Nanobody substitutions against the energy transducer TonB

The target is the energy transducer TonB from Cytophagales: MHKRMVSSGDFPPPDTDPSFAGGWEAYEAYIKKNIKYPEVARRNGTQGEVQIAFVVRKTGEITDVKVEKSVSAEIDAEATRLISEMPNWIPATVGAKPVSIRLLIPMKFSLP

The starting nanobody, numbered sequentially along its chain: EVQLVESGGGLVQAGGSLRLSCVASGITLKGKPLAWYRQPPGNERDWVATIKIGFQMFADSVKGRFTVSRDNAKNTLYLQMNSLEPEDTATYYCWDPQRKIWGQGTLVTVSS

Computed backbone of the complex, before any changes:
């Protein structure tokens, strides 16, 4: 039997990364402008870095938002809101065709 | 001379978890893009995940079941695999895209 599973062609890495329009600088500006530090977290002095995952669909739509590394219920909820409310991203591509890619990014919550 | 050495593979029952390690020597991993690939028996290598500064990307096929982390002090890249399925059976490789270096691989067998 000479049938091959086409594994290398089935799951190639993207040629281009998914990106926030305007790049990481624009992403950071979005976070800074829209973040609403939870009052319970502020009162308790809760800080940390949430690891949050989401899928950038081939349409650019953000789906499947999930906290992978928690800080607290309040911080996690705000991180989830920020990611869920983002405008559509520019999707990754393979051979100039958009593809869906799951991302995991840190989001830092710090008090002055 | 630069080397990547994978370890942590083995036999695991479906639904189980396994953590793979990739220890680097001759280079410092901090800040460098690194990837995990896998080669199912009789098949070509498939991209699994890439870690870059500020984010990680994952193939849609792993369905959020895998995470990647890096320990800079140990110069080690990790792949945490959860909810393993028989389809995850493969030799897993660490890849340095800048130097174009593969590790030797570590075999993961998932039994049903």
């Amino acid at each position: 039997m000479h049938k091959r599973m086409v594994s290398s062609g089935d799951f190639p890495p993207p040629d281009t990364d998914p990106s926030f329009a305007g790049g990481w600088e624009a992403y950071e500006a979005y976070i800074k402008k829209n973040i609403k530090y939870p009052e319970v977290a502020r009162r308790n002095g809760t800080q940390g870095e949430v690891q949050i995952a989401f899928v950038v669909r081939k349409t650019g739509e953000i789906t499947d938002v999930k906290v992978e590394k928690s800080v607290s219920a309040e911080i996690d909820a705000e991180a989830t809101r920020l990611i869920s409310e983002m405008p559509n991203w520019i999707p990754a591509t393979v051979g100039a065709k958009p593809v869906s890619i799951r991302l995991l990014i840190p989001m830092k919550f710090s008090l002055p | 001379e630069v080397q990547l050495v994978e370890s942590g593979g083995g036999l695991v029952q479906a639904g189980g978890s396994l953590r793979l390690s990739c220890v680097a020597s001759g280079i410092t991993l901090k800040g460098k893009p690194l990837a995990w690939y896998r080669q199912p028996p009789g098949n070509e290598r498939d991209w699994v995940a890439t870690i870059k500064i500020g984010f990680q990307m994952f193939a849609d096929s792993v369905k959020g079941r895998f995470t990647v982390s890096r320990d800079n002090a140990k110069n080690t890249l990790y792949l945490q695999m959860n909810s393993l399925e028989p389809e995850d059976t493969a030799t897993y490789y660490c890849w340095d895209p800048q130097r174009k270096i593969w590790g030797q691989g570590t075999l993961v067998t998932v039994s049903s």

Binding was never measured, and every structure and outcome here is a computed prediction.

The variant F55->N + F58->L ranks far lower than the starting design. Both positions lie in the binder's CDR2, where F55 rests against target D17, W24, L103 and I105, and F58 lies along target R102 and shares a backbone hydrogen bond with it. With both rings gone, the model cannot place the binder reliably.

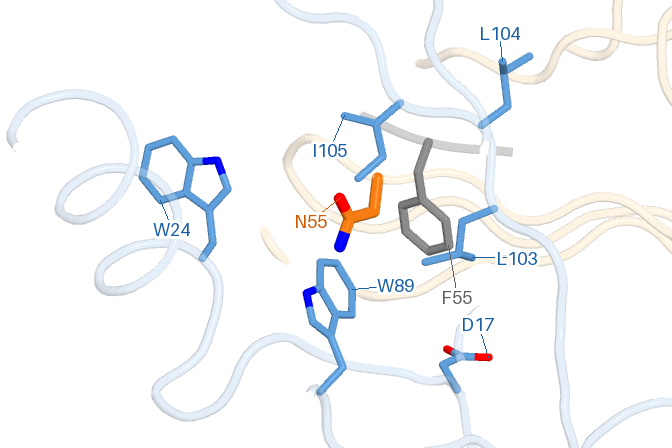
F55->N is shown near target D17, W24, L103 and I105, with the old side chain gray, the new one orange and target residues blue. These views use one predicted model apiece and draw its polar contacts as dashes; some don't hold up in repeat predictions, and the text doesn't count them.

F55->L + F58->L also ranks far below the start. Leucine keeps binder position 55 hydrophobic, yet the docking is again uncertain. Hydrophobicity alone seems insufficient, although the shared F58->L could account for both results.

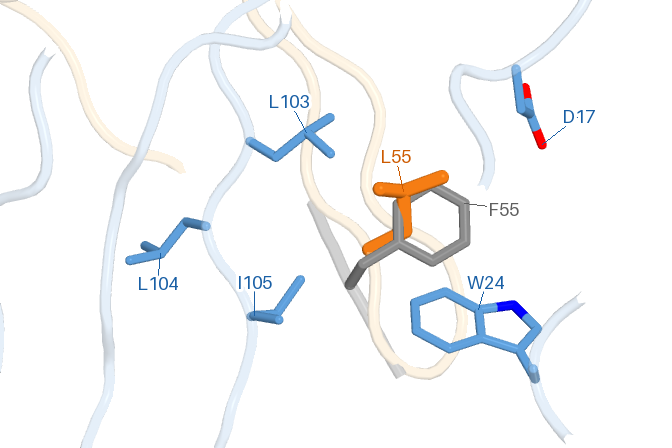
F55->L is shown with target D17, W24, L103 and I105.

G54->R + P97->D ranks higher and becomes the running best. In CDR2, G54 only grazed target I105 and P106, whereas arginine lies against target W24 and forms a salt bridge with target E28. The pose shifts, bringing binder Y37 onto target P13 and taking binder F55 off target I105. Position 97, in CDR3, has no lasting target contact before or after, so the arginine is the likelier contributor, though it is not tested alone.

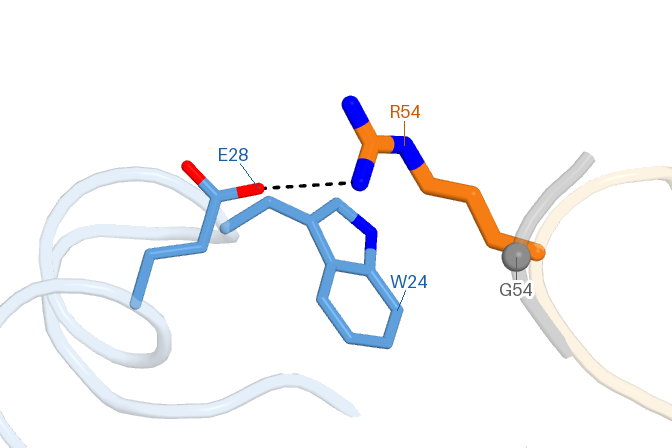
G54->R is shown with target W24 and E28.

F55->W + Q56->E is expected to be a much weaker binder than the running best. The tryptophan keeps target W24 and L103 and reaches W89 and I105, but leaves D17. The glutamate retains the glutamine's packing and backbone hydrogen bond with target L104. Binder R54 loses its salt bridge to target E28, perhaps because the larger ring or the added negative charge disturbs it.

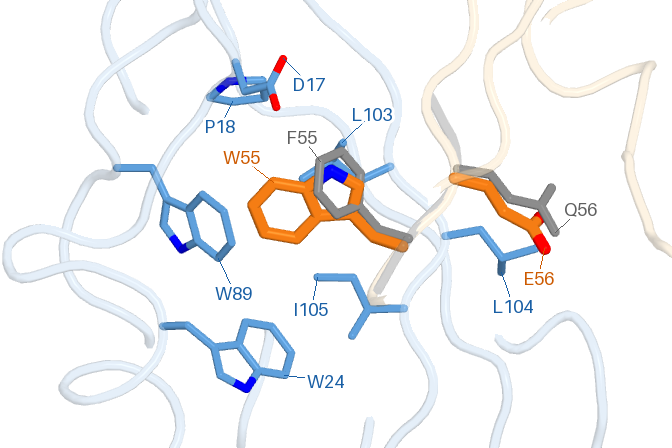
F55->W + Q56->E is shown with target D17, W24, W89, L103 and L104.

With M57->W + F58->Q, the design ranks far worse. Binder M57, also in CDR2, normally nestles among target P14, D17, P18, I101 and L103, and the variant has no dependable docked position. A rigid indole may not fit where flexible methionine does, but the ring at binder position 58 is lost too.

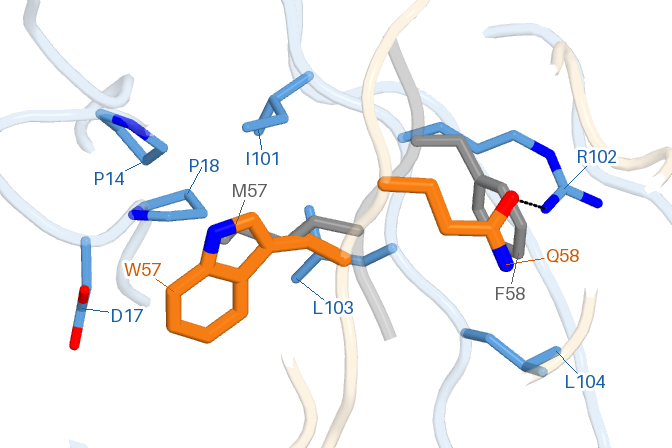
M57->W + F58->Q is shown with target P14, P18, I101, R102 and L103.

R54->F + Q56->L is computed to be strongly unfavorable. Phenylalanine still meets target W24 but has no charge to pair with target E28, while leucine keeps the glutamine's contacts with target L104. Binder F55 trades target D17 for I105. The missing positive charge is a plausible cause.

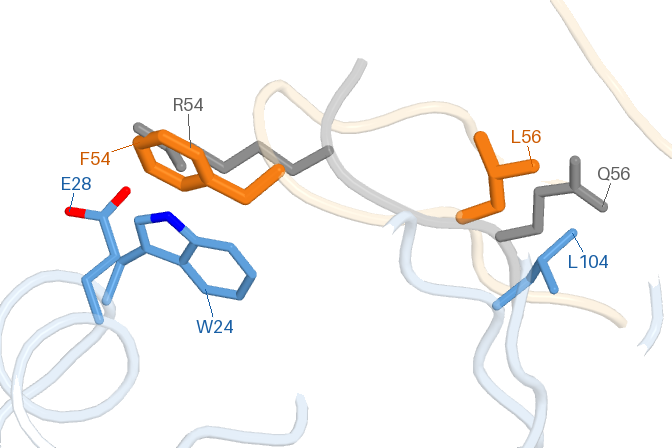
R54->F + Q56->L is shown with target W24, E28 and L104.

R54->L + F58->Y ranks much lower than the running best. Leucine likewise touches target W24 and gives up the salt bridge to E28, while tyrosine preserves the packing and backbone bond with target R102. A purely hydrophobic residue at binder position 54 again looks a poor match for its acidic neighbor, though the tyrosine may share the cost.

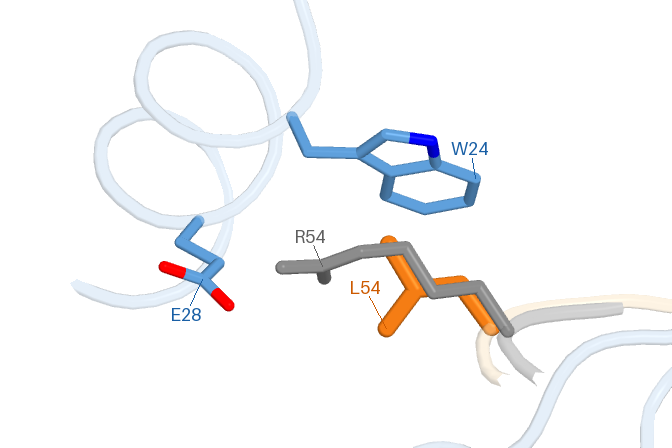
R54->L is shown with target W24 and E28.

F55->K + F58->R is expected to bind far more weakly. The lysine leaves target W24 and L103 for a salt bridge with D17 and a hydrogen bond to the P18 backbone. The arginine keeps the backbone bond to target R102, but its side chain now pairs with target E68 and touches L104. As the pose shifts, binder D60 meets target F11, binder W47 loses its backbone bond to that residue, and binder R54 loses its salt bridge. The new ion pairs apparently cannot repay the lost aromatic packing.

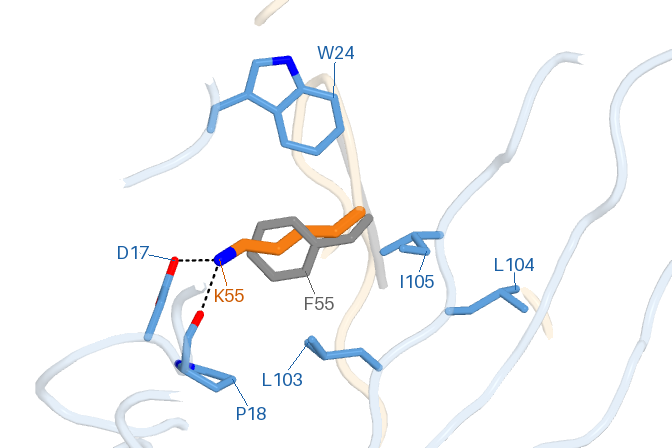
F55->K is shown with target D17, P18, W24 and L103.

For K52->G + F55->N, the ranking is far worse. The pair removes the salt bridge from K52, in CDR2, to target D17, along with the binder ring that lies against the same aspartate. No trustworthy complex emerges, and the two losses cannot be separated.

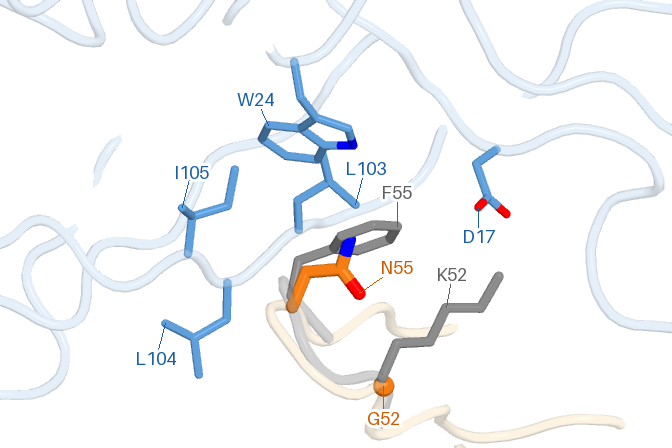
K52->G + F55->N, laid onto the earlier design's pose, is shown with target D17, W24 and L103.

R54->K + M57->D ranks far lower. Lysine conserves the charge facing target E28, but aspartate brings a negative charge into the largely nonpolar site of binder M57, close to target D17. The docking becomes uncertain, and on chemical grounds the aspartate is the stronger suspect.

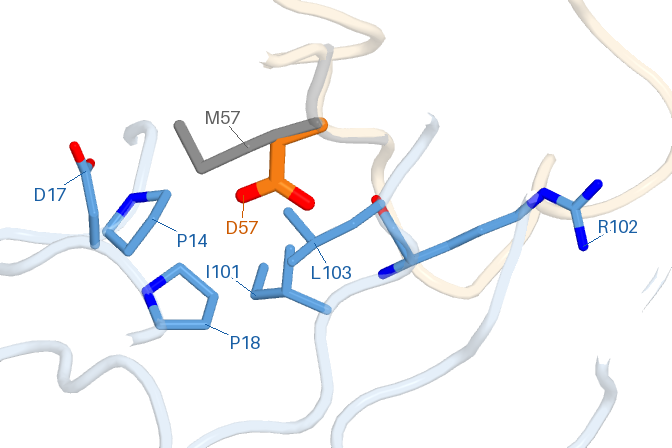
M57->D, laid onto the earlier design's pose, is shown with target P14, D17, P18, I101 and L103.

I53->P + Q56->S ranks better and becomes the running best, with G54->R and P97->D carried forward. Serine keeps the backbone bond to target L104 but gives up the glutamine's packing against it. Binder F58 now touches L104, binder F55 regains target I105, and binder T67 meets target E68, while binder Y37 leaves target P13. Position 53 in CDR2 has no persistent contact either way. Proline may stiffen the loop and serine may make room for its neighbors, but neither is isolated.

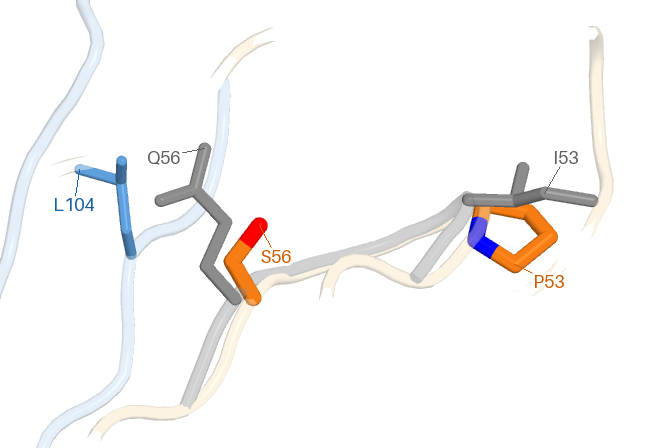
I53->P + Q56->S is shown with target L104.

S56->N + F58->P is computed to be highly unfavorable against the new running best. Asparagine keeps the bond to target L104. Proline still touches target R102, but it has no amide hydrogen, and the backbone bond there disappears, as does its contact with L104. The pose shifts, costing binder W47 its bond to target F11 and its contact with P14, and pulling binder M57 off target D17. Binder D60 gains a salt bridge to target R102, but like charges also approach: binder K63 near R102, and binder D46 near target D10. Broken backbone pairing probably underlies the rearrangement.

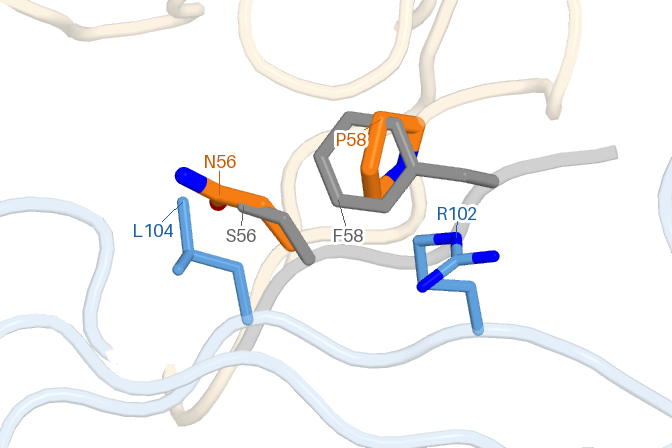
S56->N + F58->P is shown with target R102 and L104.

F55->K + F58->Y ranks lower. The lysine forms a salt bridge with target D17 at the expense of W24, L103 and I105, and the tyrosine holds target R102 but not L104. Binder Y37 returns to target P13, but binder R54 loses its salt bridge and binder M57 slips off target P14 and P18. Removing the ring at 55 appears to loosen its neighbors too.

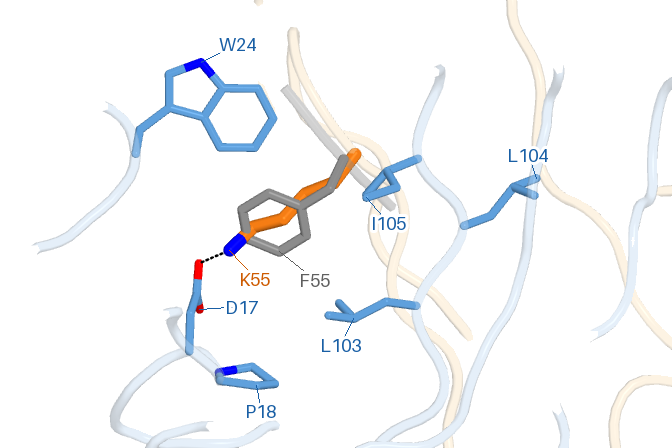
F55->K is shown with target D17, W24, L103 and I105.

S56->F + F58->Y is expected to be a weaker binder. Both backbone bonds survive, the phenylalanine adds packing against target L104, and the tyrosine keeps target R102 and L104. Only the contact between binder T67 and target E68 goes, so the contacts do little to explain the drop.

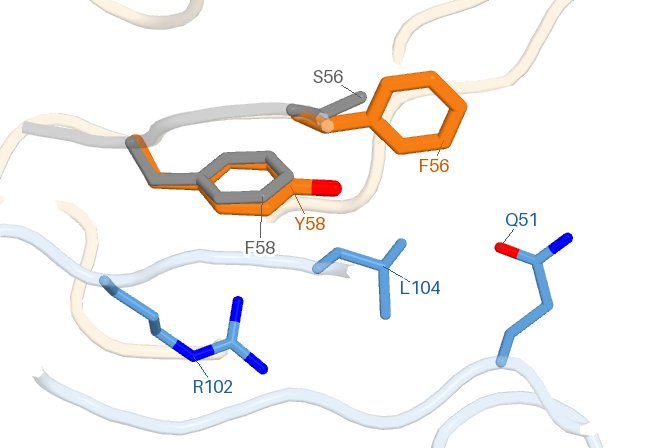
S56->F + F58->Y is shown with target Q51, R102 and L104.

R54->W + S56->G ranks worse than the running best. Tryptophan lies against target W24 without the salt bridge to E28, and glycine retains the backbone bond to target L104. Binder T67 picks up L104, while binder W47 loses its bond to target F11. An uncharged residue at 54 again accompanies a decline, though glycine's flexibility may contribute.

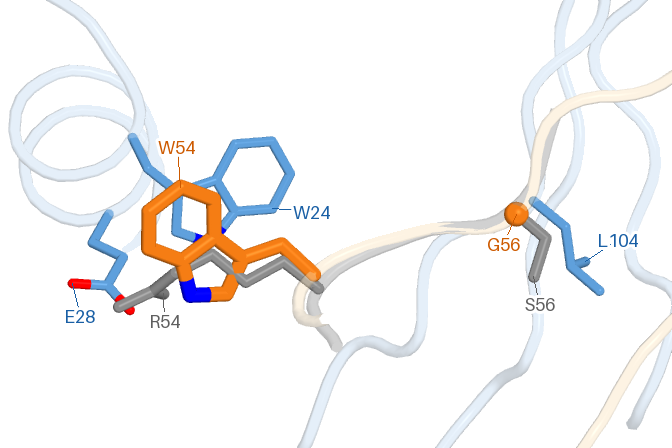
R54->W + S56->G is shown with target W24, E28 and L104.

K52->Q + F58->M is computed to be unfavorable. Glutamine reduces the salt bridge with target D17 to a neutral hydrogen bond. Methionine maintains both kinds of contact with target R102 but loses L104. Each plausibly gives up some grip while leaving the overall arrangement intact.

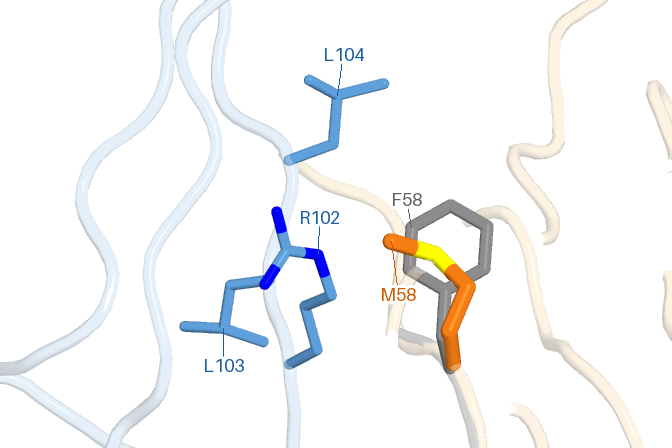
F58->M is shown with target R102, L103 and L104.

With S56->W + M57->A, the design ranks lower. Tryptophan keeps the backbone bond and spreads over target Q51, L104 and P106. Alanine, however, only brushes target I101, R102 and L103, abandoning P14, D17 and P18, and binder T67 leaves target E68. Extra surface at 56 does not seem to compensate for vacating the methionine's site.

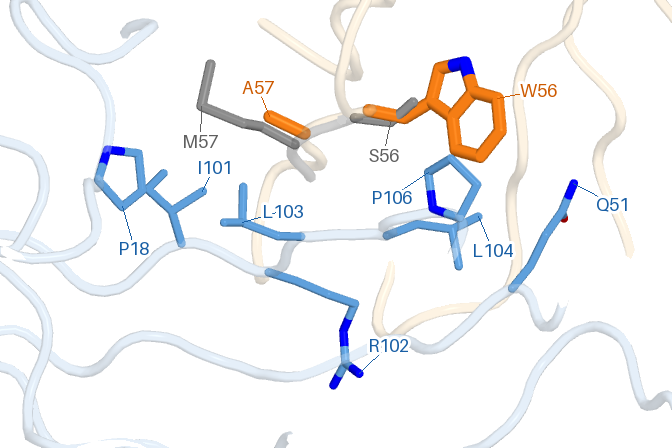
S56->W + M57->A is shown with target Q51, I101, L103, L104 and P106.

R54->K + Q98->D ranks about level with the running best and is not carried forward. Lysine stays against target W24 without a salt bridge to E28, binder Y37 regains target P13, and CDR3 position 98 has no lasting contact before or after. The salt bridge itself therefore looks dispensable, with positive charge nearby perhaps sufficient. Tolerance of lysine here also points to M57->D as the main problem in the earlier pairing.

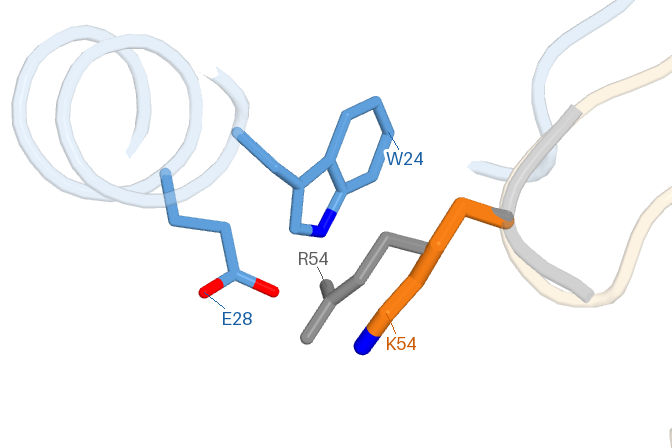
R54->K is shown with target W24 and E28.

The overall best carries I53->P + G54->R + Q56->S + P97->D and ranks far higher than the start, with a confidently predicted interface.

Its sequence is: EVQLVESGGGLVQAGGSLRLSCVASGITLKGKPLAWYRQPPGNERDWVATIKPRFSMFADSVKGRFTVSRDNAKNTLYLQMNSLEPEDTATYYCWDDQRKIWGQGTLVTVSS

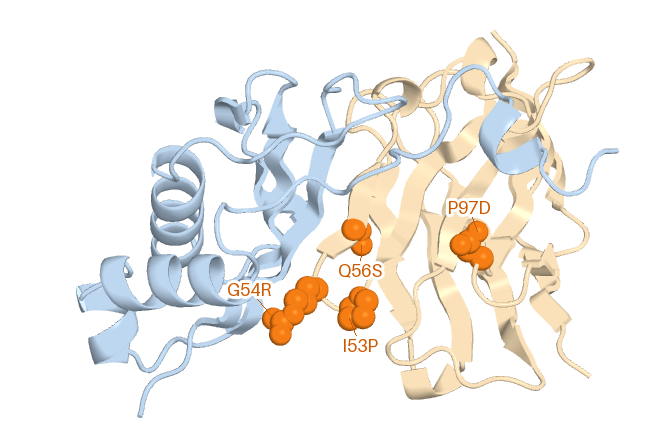
The whole final complex is shown with the target pale blue, the binder pale orange and the side chains that differ from the start as orange spheres.

Against this target, the predictions favor a CDR2 whose backbone pairs with the target strand at R102 and L104, through binder positions 58 and 56. They favor phenylalanine at 55 against target W24, L103 and I105, methionine at 57 among target P14, P18, I101 and L103, and phenylalanine at 58 along target R102 and L104. Positive side chains suit the flanks, with lysine at 52 for target D17 and arginine or lysine at 54 near target W24 and E28. Serine at 56 with proline at 53 is the best combination seen at those positions. The framework supplies another contact patch, never substituted here, where binder D46, W47 and S61 meet the target loop from D10 to P14. In the final model, binder R45 and W95 also touch target M5 and V6.

The predictions disfavor replacing either phenylalanine, even with another aromatic, putting proline at 58, placing a charged, tiny or bulky residue at 57, and removing the positive charge at 52 or 54. Added bulk at 56 and salt bridges gained at the cost of hydrophobic packing bring no computed benefit. Because every variant changes two residues, these preferences are inferred from patterns across pairs.